A binding site made largely of helices poses a problem of fit: a binder must cover exposed nonpolar side chains without stranding the polar groups among them away from water. The target here, a non-specific lipid-transfer protein from Malvoideae, presents such a surface to a 126-residue nanobody. All structures and effects on binding are computed, and none has been tested by experiment.

Target sequence: MFKLINILTILVLLTFSSEIADAAPPCQEVIVSITPCLSFIKGQPDPAPGCCSGAKGLAKQANTKLDRQGICECLKGVLPKIGPYDPKRFPLIAQKCGINTLIPPISATTDCTKV

Starting nanobody: AVQLQASGGGFVQPGGSLRLSCAASGFTSNTIMAGWFRQAPGKEREFVSAIIPAFDVAYYADSVKGRFTISRDNSKNTVYLQMNSLRAEDTATYYCARKLDDSYINPFSSSDYDVWGQGTQVTVSS

Modelled complex:
Amino acid sequence: MFKLINILTILVLLTFSSEIADAAPPCQEVIVSITPCLSFIKGQPDPAPGCCSGAKGLAKQANTKLDRQGICECLKGVLPKIGPYDPKRFPLIAQKCGINTLIPPISATTDCTKV
Amino acid sequence: AVQLQASGGGFVQPGGSLRLSCAASGFTSNTIMAGWFRQAPGKEREFVSAIIPAFDVAYYADSVKGRFTISRDNSKNTVYLQMNSLRAEDTATYYCARKLDDSYINPFSSSDYDVWGQGTQVTVSS
Repeated sequence: MFKLINILTILVLLTFSSEIADAAPPCQEVIVSITPCLSFIKGQPDPAPGCCSGAKGLAKQANTKLDRQGICECLKGVLPKIGPYDPKRFPLIAQKCGINTLIPPISATTDCTKV
Repeated sequence: AVQLQASGGGFVQPGGSLRLSCAASGFTSNTIMAGWFRQAPGKEREFVSAIIPAFDVAYYADSVKGRFTISRDNSKNTVYLQMNSLRAEDTATYYCARKLDDSYINPFSSSDYDVWGQGTQVTVSS
């Protein structure tokens, strides 16, 4: 009885940890994180305070190439909805927010396999 | 100052529908996010739904997915909550809220919203 309970607890912990470590963030979470950056992406001189916090949160979840590709594909799909913006401002978010992860320019033509 | 007016509450039988409205008046800045919360007697205020207008993307509590729909009309500066297939547990005071600046975003947290309307009562009973 106790051995079975201990084994079950260990299995739950392993599966839970594995799912957390391997999961790319859902696109709805990506949208929440990047929304404060919209004014900067559209031309304001500096990122809003929430932009840097959101971008840092995403960078912590972009641990694998698959994670980064998922974030890239999400942004390609949703950014057309916001009207005109400057794709080259995405790399500037990393620079201005002190993020070490490379962020490419993101547009409808970005090759997300290269992130 | 921005003021929010929630309306459309009432009494309805289980399985019925209501449409809540949240109109903004006064000086408005760009709305980053709009949300609906509810509070039943003796319970904490809980998240119902939110929308991020720039992306036209909606968020829902699990308890209301498939039954409630959040939407907006930019020309009237109004956010709606269409509530279908209502249940007794949906009985609550419903509050609308807006986030008006580019600070932190958490759709699910009431503390993230800057401006609140007074509530509108929804009662679902036979």

Residues are numbered sequentially along each chain, without an antibody numbering scheme. In the starting model, binder CDR2 lies against target Q28, I31, V32, I34, T35, L38, V78 and I82, while CDR3 meets target V32, T35, P36, S39, A48 and G50. Each trial makes two mutations in the current lead, the best design so far.

## Trial 1

The binder changes from A to L at position 54 (CDR2) and I to W at position 105 (CDR3). A54 only grazes target L38, K81 and I82, whereas I105 rests on target V32, T35 and P36. The pair sharply lowers predicted affinity. No reliable bound structure emerges, so crowding by either larger side chain is only a possibility.

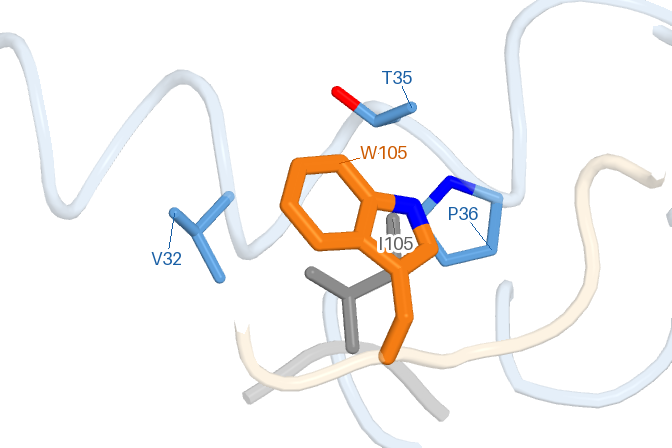
I to W at binder position 105, with the old side chain gray, the new one orange and target V32, T35 and P36 blue. Here and below, any dashes link polar atoms that lie close in one sampled model; a bond that most other predictions lack is treated as absent in the text.

## Trial 2

The mutations are A to H at position 58 (CDR2) and D to I at position 102 (CDR3). The A58 backbone hydrogen-bonds to target Q28. D102 hydrogen-bonds to target S39, contacts A48 and pairs backbone to backbone with G50. Built from the current lead, this variant is predicted to be much the weaker binder. Its placement is uncertain; histidine may fit poorly, or isoleucine may not suit a polar site.

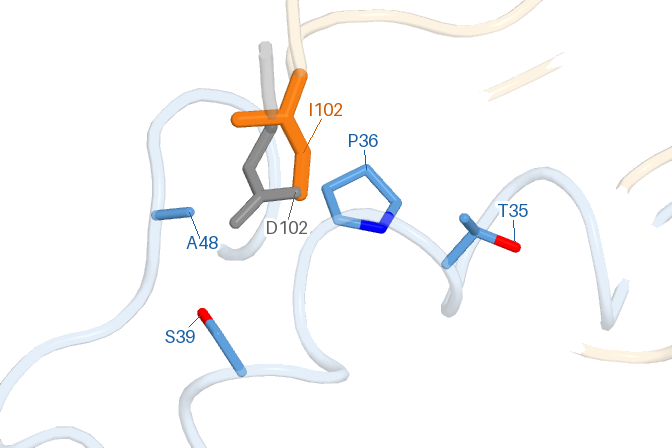
D to I at binder position 102, beside target T35, P36, S39 and A48.

## Trial 3

V to T at position 57 (CDR2) accompanies Y to F at position 104 (CDR3). V57 contacts target I31, and Y104 brushes target G50 and S53. According to the structural model, binding is essentially unaffected, and the current lead stays. T57 keeps the I31 contact and F104 settles against S53, suggesting that neither hydroxyl matters much.

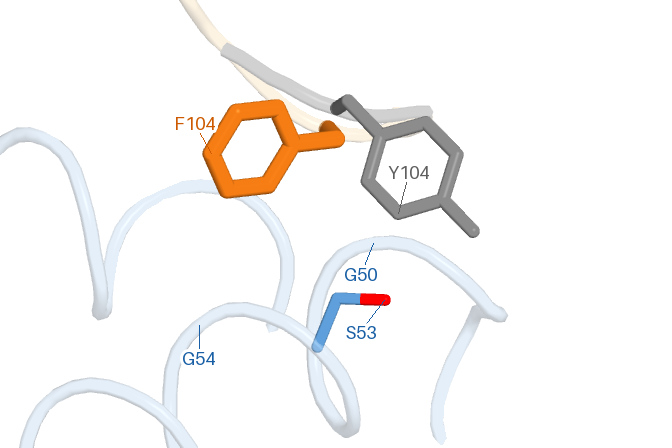
Y to F at binder position 104, beside target G50, S53 and G54.

## Trial 4

This trial combines F to Y at position 55 (CDR2) with D to N at position 102. F55 sits among target I31, I34, T35, L38, V78 and I82, while D102 meets target S39, A48 and G50. Predicted engagement of the target wanes steeply. The model cannot place the variant with confidence. Burying a hydroxyl in that mostly nonpolar patch is a plausible cost, although the asparagine may contribute.

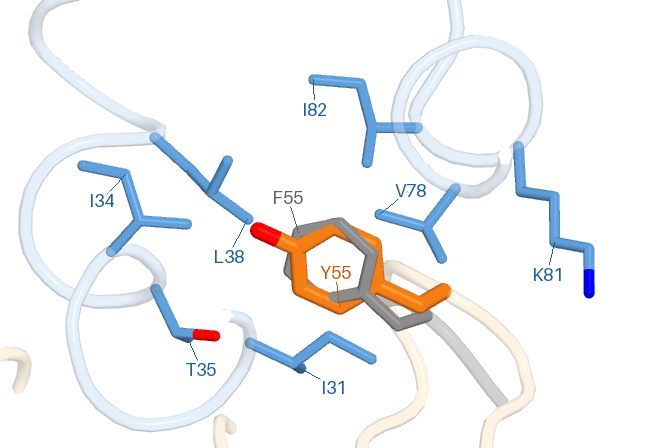
F to Y at binder position 55, among target I31, I34, T35, L38, V78 and I82.

## Trial 5

The mutations are F to S at position 55 and I to V at position 105. F55 covers the patch around target I31, L38 and V78, and I105 covers target V32, T35 and P36. The variant is expected to associate far less readily than the current lead. No dependable complex is obtained, but both replacements are smaller and probably bury less nonpolar surface.

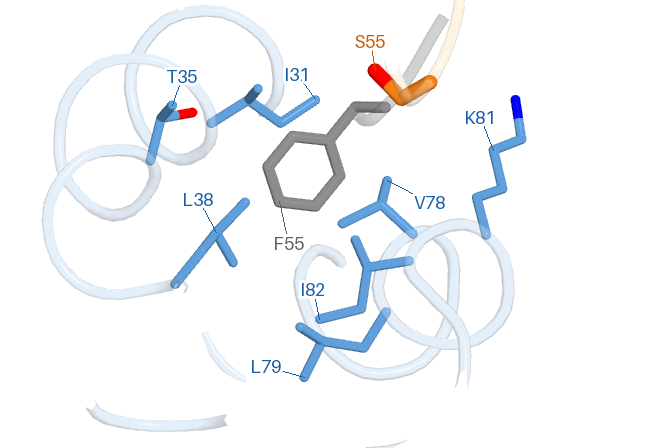
F to S at binder position 55, overlaid on the earlier design's pose, with target I31, T35, L38, V78 and I82.

## Trial 6

V to S at position 57 is paired with D to R at position 102. V57 touches target I31, and D102 touches target A48 and hydrogen-bonds to S39 and G50. Of the two designs, the better predicted binder is the variant, which becomes the current lead. S57 still touches I31, R102 keeps A48 and the backbone bond but loses the S39 bond, and binder Y104 gains contact with target G54. CDR3 may seat better, though neither mutation can be credited alone.

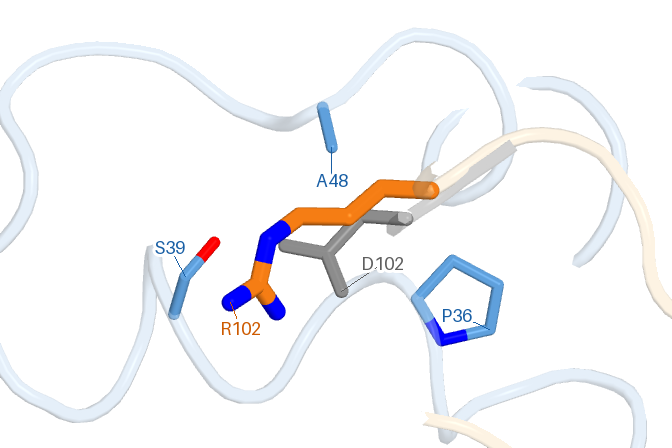
D to R at binder position 102, beside target P36, S39 and A48.

## Trial 7

The binder changes from N to G at position 30 (CDR1) and R to D at position 102. N30 has no persistent target contact, while R102 meets target A48 and G50. The pair keeps predicted affinity about the same and is not carried forward. G30 likewise makes no steady contact, and D102 lies against target P36 and A48. A positive charge at position 102 therefore seems unnecessary.

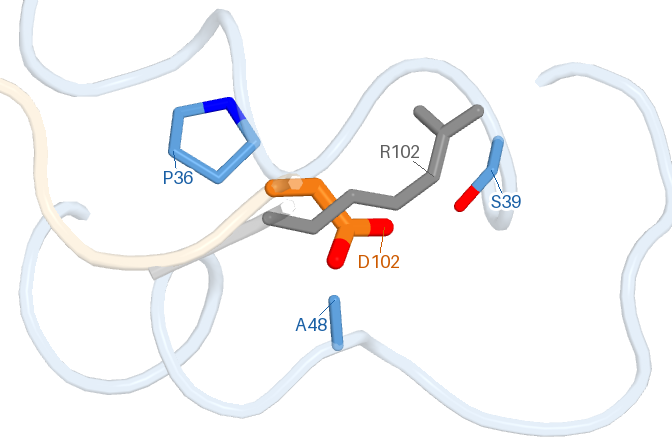
R to D at binder position 102, beside target P36, S39 and A48.

## Trial 8

The mutations are I to L at position 52 (CDR2) and S to L at position 103 (CDR3). I52 rests on target V32 and T35, and S103 skims target P36 and G50. This derivative of the current lead is predicted to be a far weaker binder. Its bound arrangement is unresolved; altered branching at position 52 or added bulk at 103 could spoil a close fit.

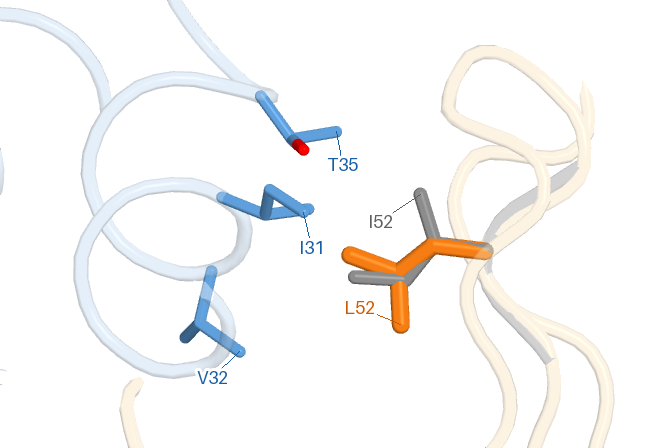
I to L at binder position 52, overlaid on the earlier design's pose, with target I31, V32 and T35.

## Trial 9

Both mutations fall in CDR3: I to F at position 105 and F to R at position 108. I105 contacts target V32, T35 and P36, while F108 has no stable partner on the target. According to the model, binding increases, and the variant becomes the current lead. F105 covers the same three residues, and R108 just reaches target E29. The ring may fill the site more fully, the arginine may add electrostatic attraction, or both may help.

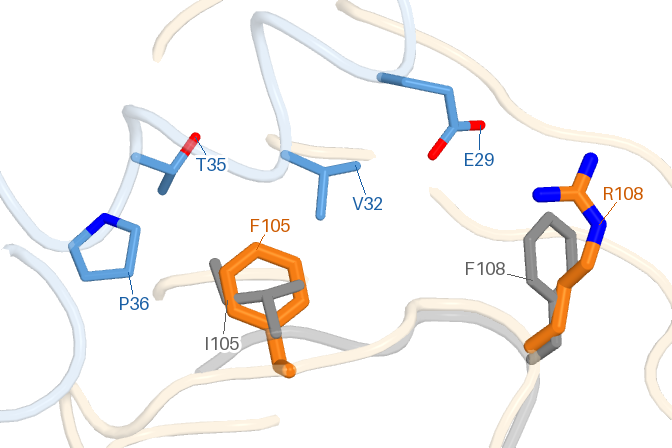
I to F at binder position 105 and F to R at position 108, with target E29, V32, T35 and P36.

## Trial 10

I to Y at position 32 (CDR1) accompanies F to Y at position 105. Binder I32 grazes target T35, and F105 lies on target V32, T35 and P36. Modelled engagement falls off sharply. Without a trustworthy complex the cause is open: position 105 may not accommodate a hydroxyl, or position 32 may lack room for a ring.

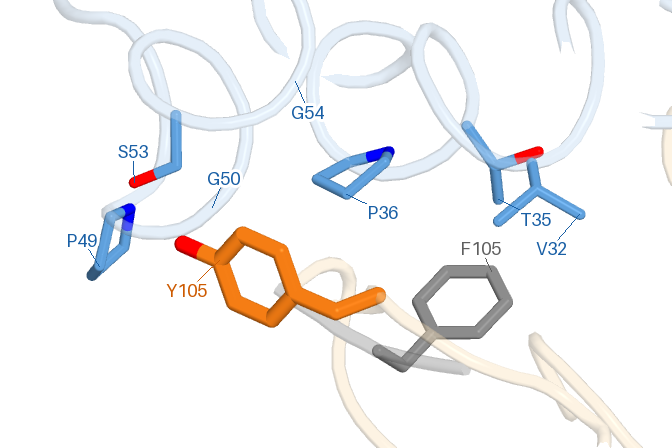
F to Y at binder position 105, overlaid on the earlier design's pose, with target V32, T35, P36, P49, G50, S53 and G54.

## Trial 11

The mutations are I to T at position 52 and Y to N at position 104. I52 contacts target V32, and Y104 contacts target S53 and G54. The variant is predicted to associate much less readily than the current lead. T52 only skims target I31 and T35, as N104 does target G50, S53 and G54. Binder I32 gains target T35, but binder F55 loses target I34. Looser packing in both loops is the likely cause.

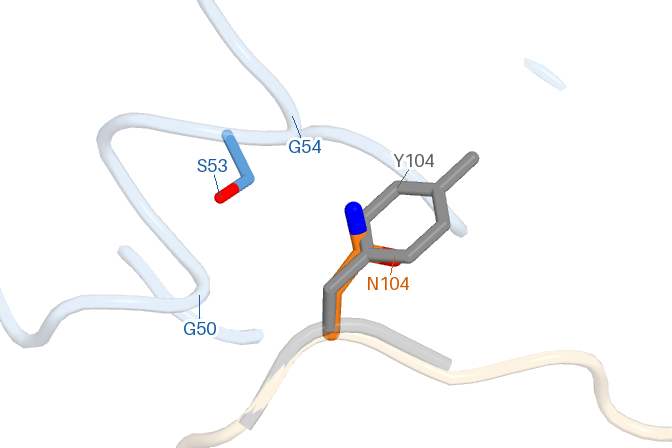
Y to N at binder position 104, beside target G50, S53 and G54.

## Trial 12

This trial combines R to D at position 102 with Y to T at position 104. R102 contacts target S39 and A48 and bonds to the G50 backbone, while Y104 lies on target S53 and G54. Between variant and current lead, the prediction favors the variant, and both mutations are carried forward. D102 retains only A48, and T104 sits against G50 and S53. Compact, branched threonine may suit this glycine-rich stretch, but the contacts do not clearly explain the gain.

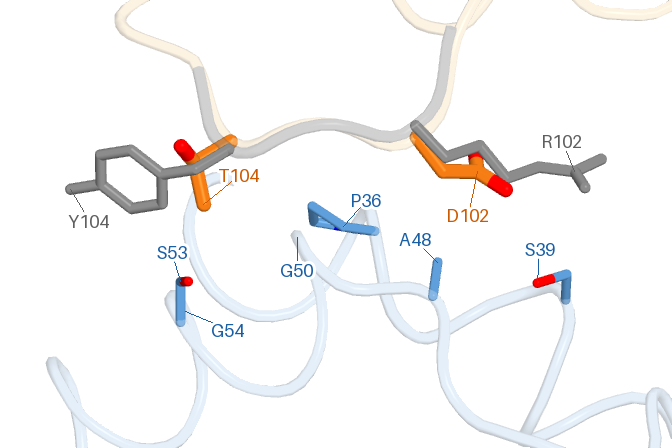
R to D at binder position 102 and Y to T at position 104, with target P36, S39, A48, G50, S53 and G54.

## Trial 13

The binder changes from Y to I at position 59 (CDR2) and P to W at position 107 (CDR3). Y59 hydrogen-bonds to the backbone of target Q28 and lies against Q28 and V32; P107 also touches V32. These mutations greatly lower predicted affinity. No credible binding mode results. Isoleucine cannot supply the side-chain hydrogen bond, and tryptophan may disturb a loop shaped by proline.

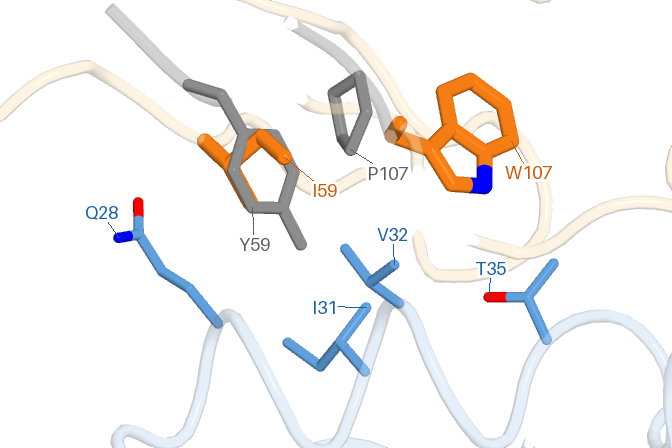
Y to I at binder position 59 and P to W at position 107, with target Q28, I31, V32 and T35.

## Trial 14

Y to I at position 59 is now paired with F to S at position 105. Y59 engages target Q28 and V32, and F105 covers target V32, T35 and P36. Made from the current lead, the variant is computed to be by far the weaker binder. I59 touches Q28 without the hydrogen bond, S105 scarcely reaches V32, and binder T104 loses target G50. Uncovering V32 at both positions probably contributes to the loss.

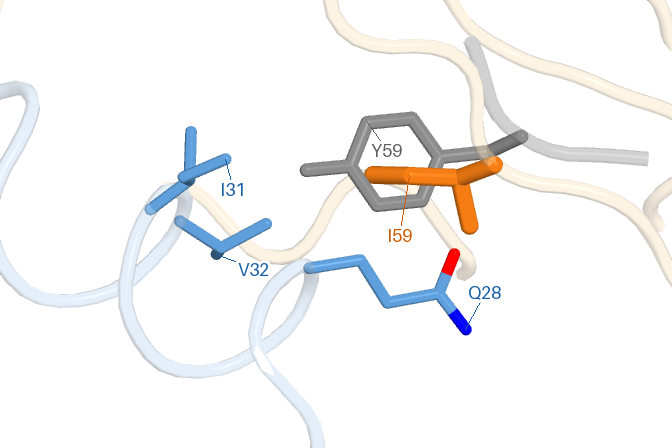
Y to I at binder position 59, beside target Q28, I31 and V32.

## Trial 15

The mutations are S to M at position 57 and D to E at position 102. S57 contacts target I31, and D102 contacts target A48. The model indicates that binding is largely unaffected, so the current lead stays. M57 adds target Q28. E102 adds target P36 and S39, hydrogen-bonds to the S39 side chain and backbone, and restores the backbone bond with G50. The contacts do not explain the tie, though ordering longer side chains may offset any benefit.

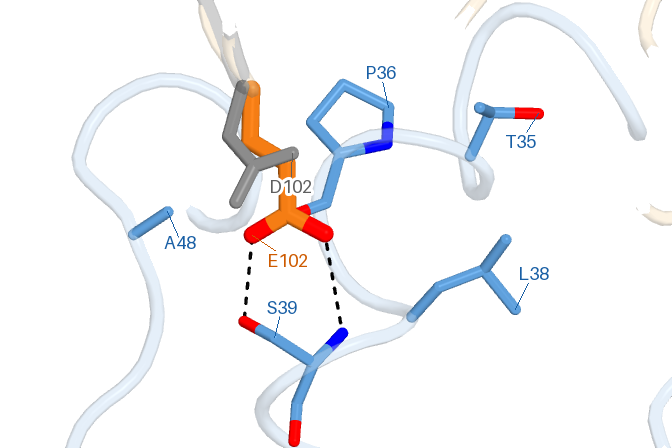
D to E at binder position 102, beside target T35, P36, L38, S39 and A48.

## Trial 16

I to M at position 52 accompanies S to Y at position 103. I52 rests on target V32, and S103 lightly touches target P36 and G50. Predicted engagement weakens greatly. The variant has no well-defined placement; as in trial 8, losing the shape of isoleucine or enlarging position 103 could be responsible.

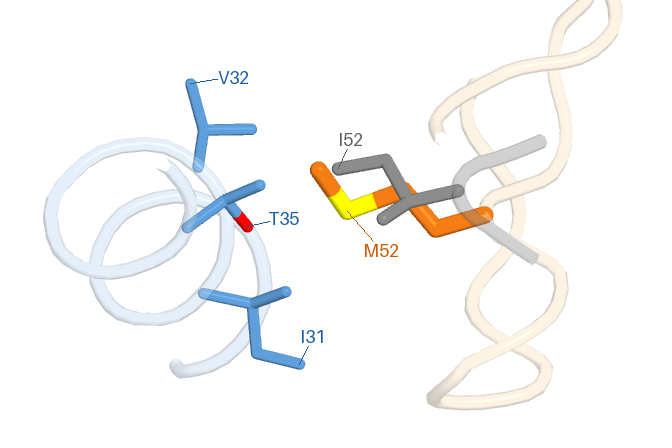
I to M at binder position 52, beside target I31, V32 and T35.

## The resulting design and its site

The best design overall comes from trial 12 and is predicted to bind far better than the start. It carries V to S at position 57, Y to T at position 104, I to F at position 105 and F to R at position 108. In its confidently modelled interface, binder R108 forms a salt bridge with target E29.

Final nanobody: AVQLQASGGGFVQPGGSLRLSCAASGFTSNTIMAGWFRQAPGKEREFVSAIIPAFDSAYYADSVKGRFTISRDNSKNTVYLQMNSLRAEDTATYYCARKLDDSTFNPRSSSDYDVWGQGTQVTVSS

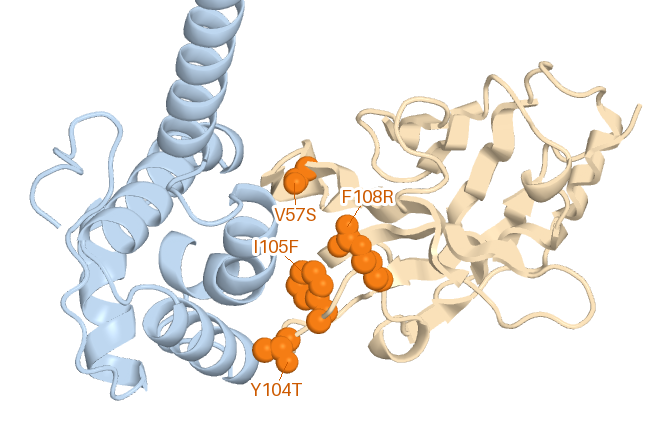
The whole final complex, with the target pale blue, the binder pale orange and side chains that differ from the start as orange spheres.

Because mutations come in pairs, preferences at single positions are inferences. The predictions favor a closely fitted nonpolar core: binder F55 in the patch around target I31, L38, V78 and I82, binder F105 over target V32, T35 and P36, and binder I52, Y59 and P107 around V32. Binder Y59 and the A58 backbone add hydrogen bonds to target Q28.

At the rim, they favor threonine at binder position 104 and arginine at 108. Position 57 accepts varied side chains, and position 102 accepts either charge. They disfavor variants that shrink or add polar groups to positions 55 and 105, put tryptophan at 105 or 107, replace I52 or Y59, or enlarge binder I32, A54, A58 or S103.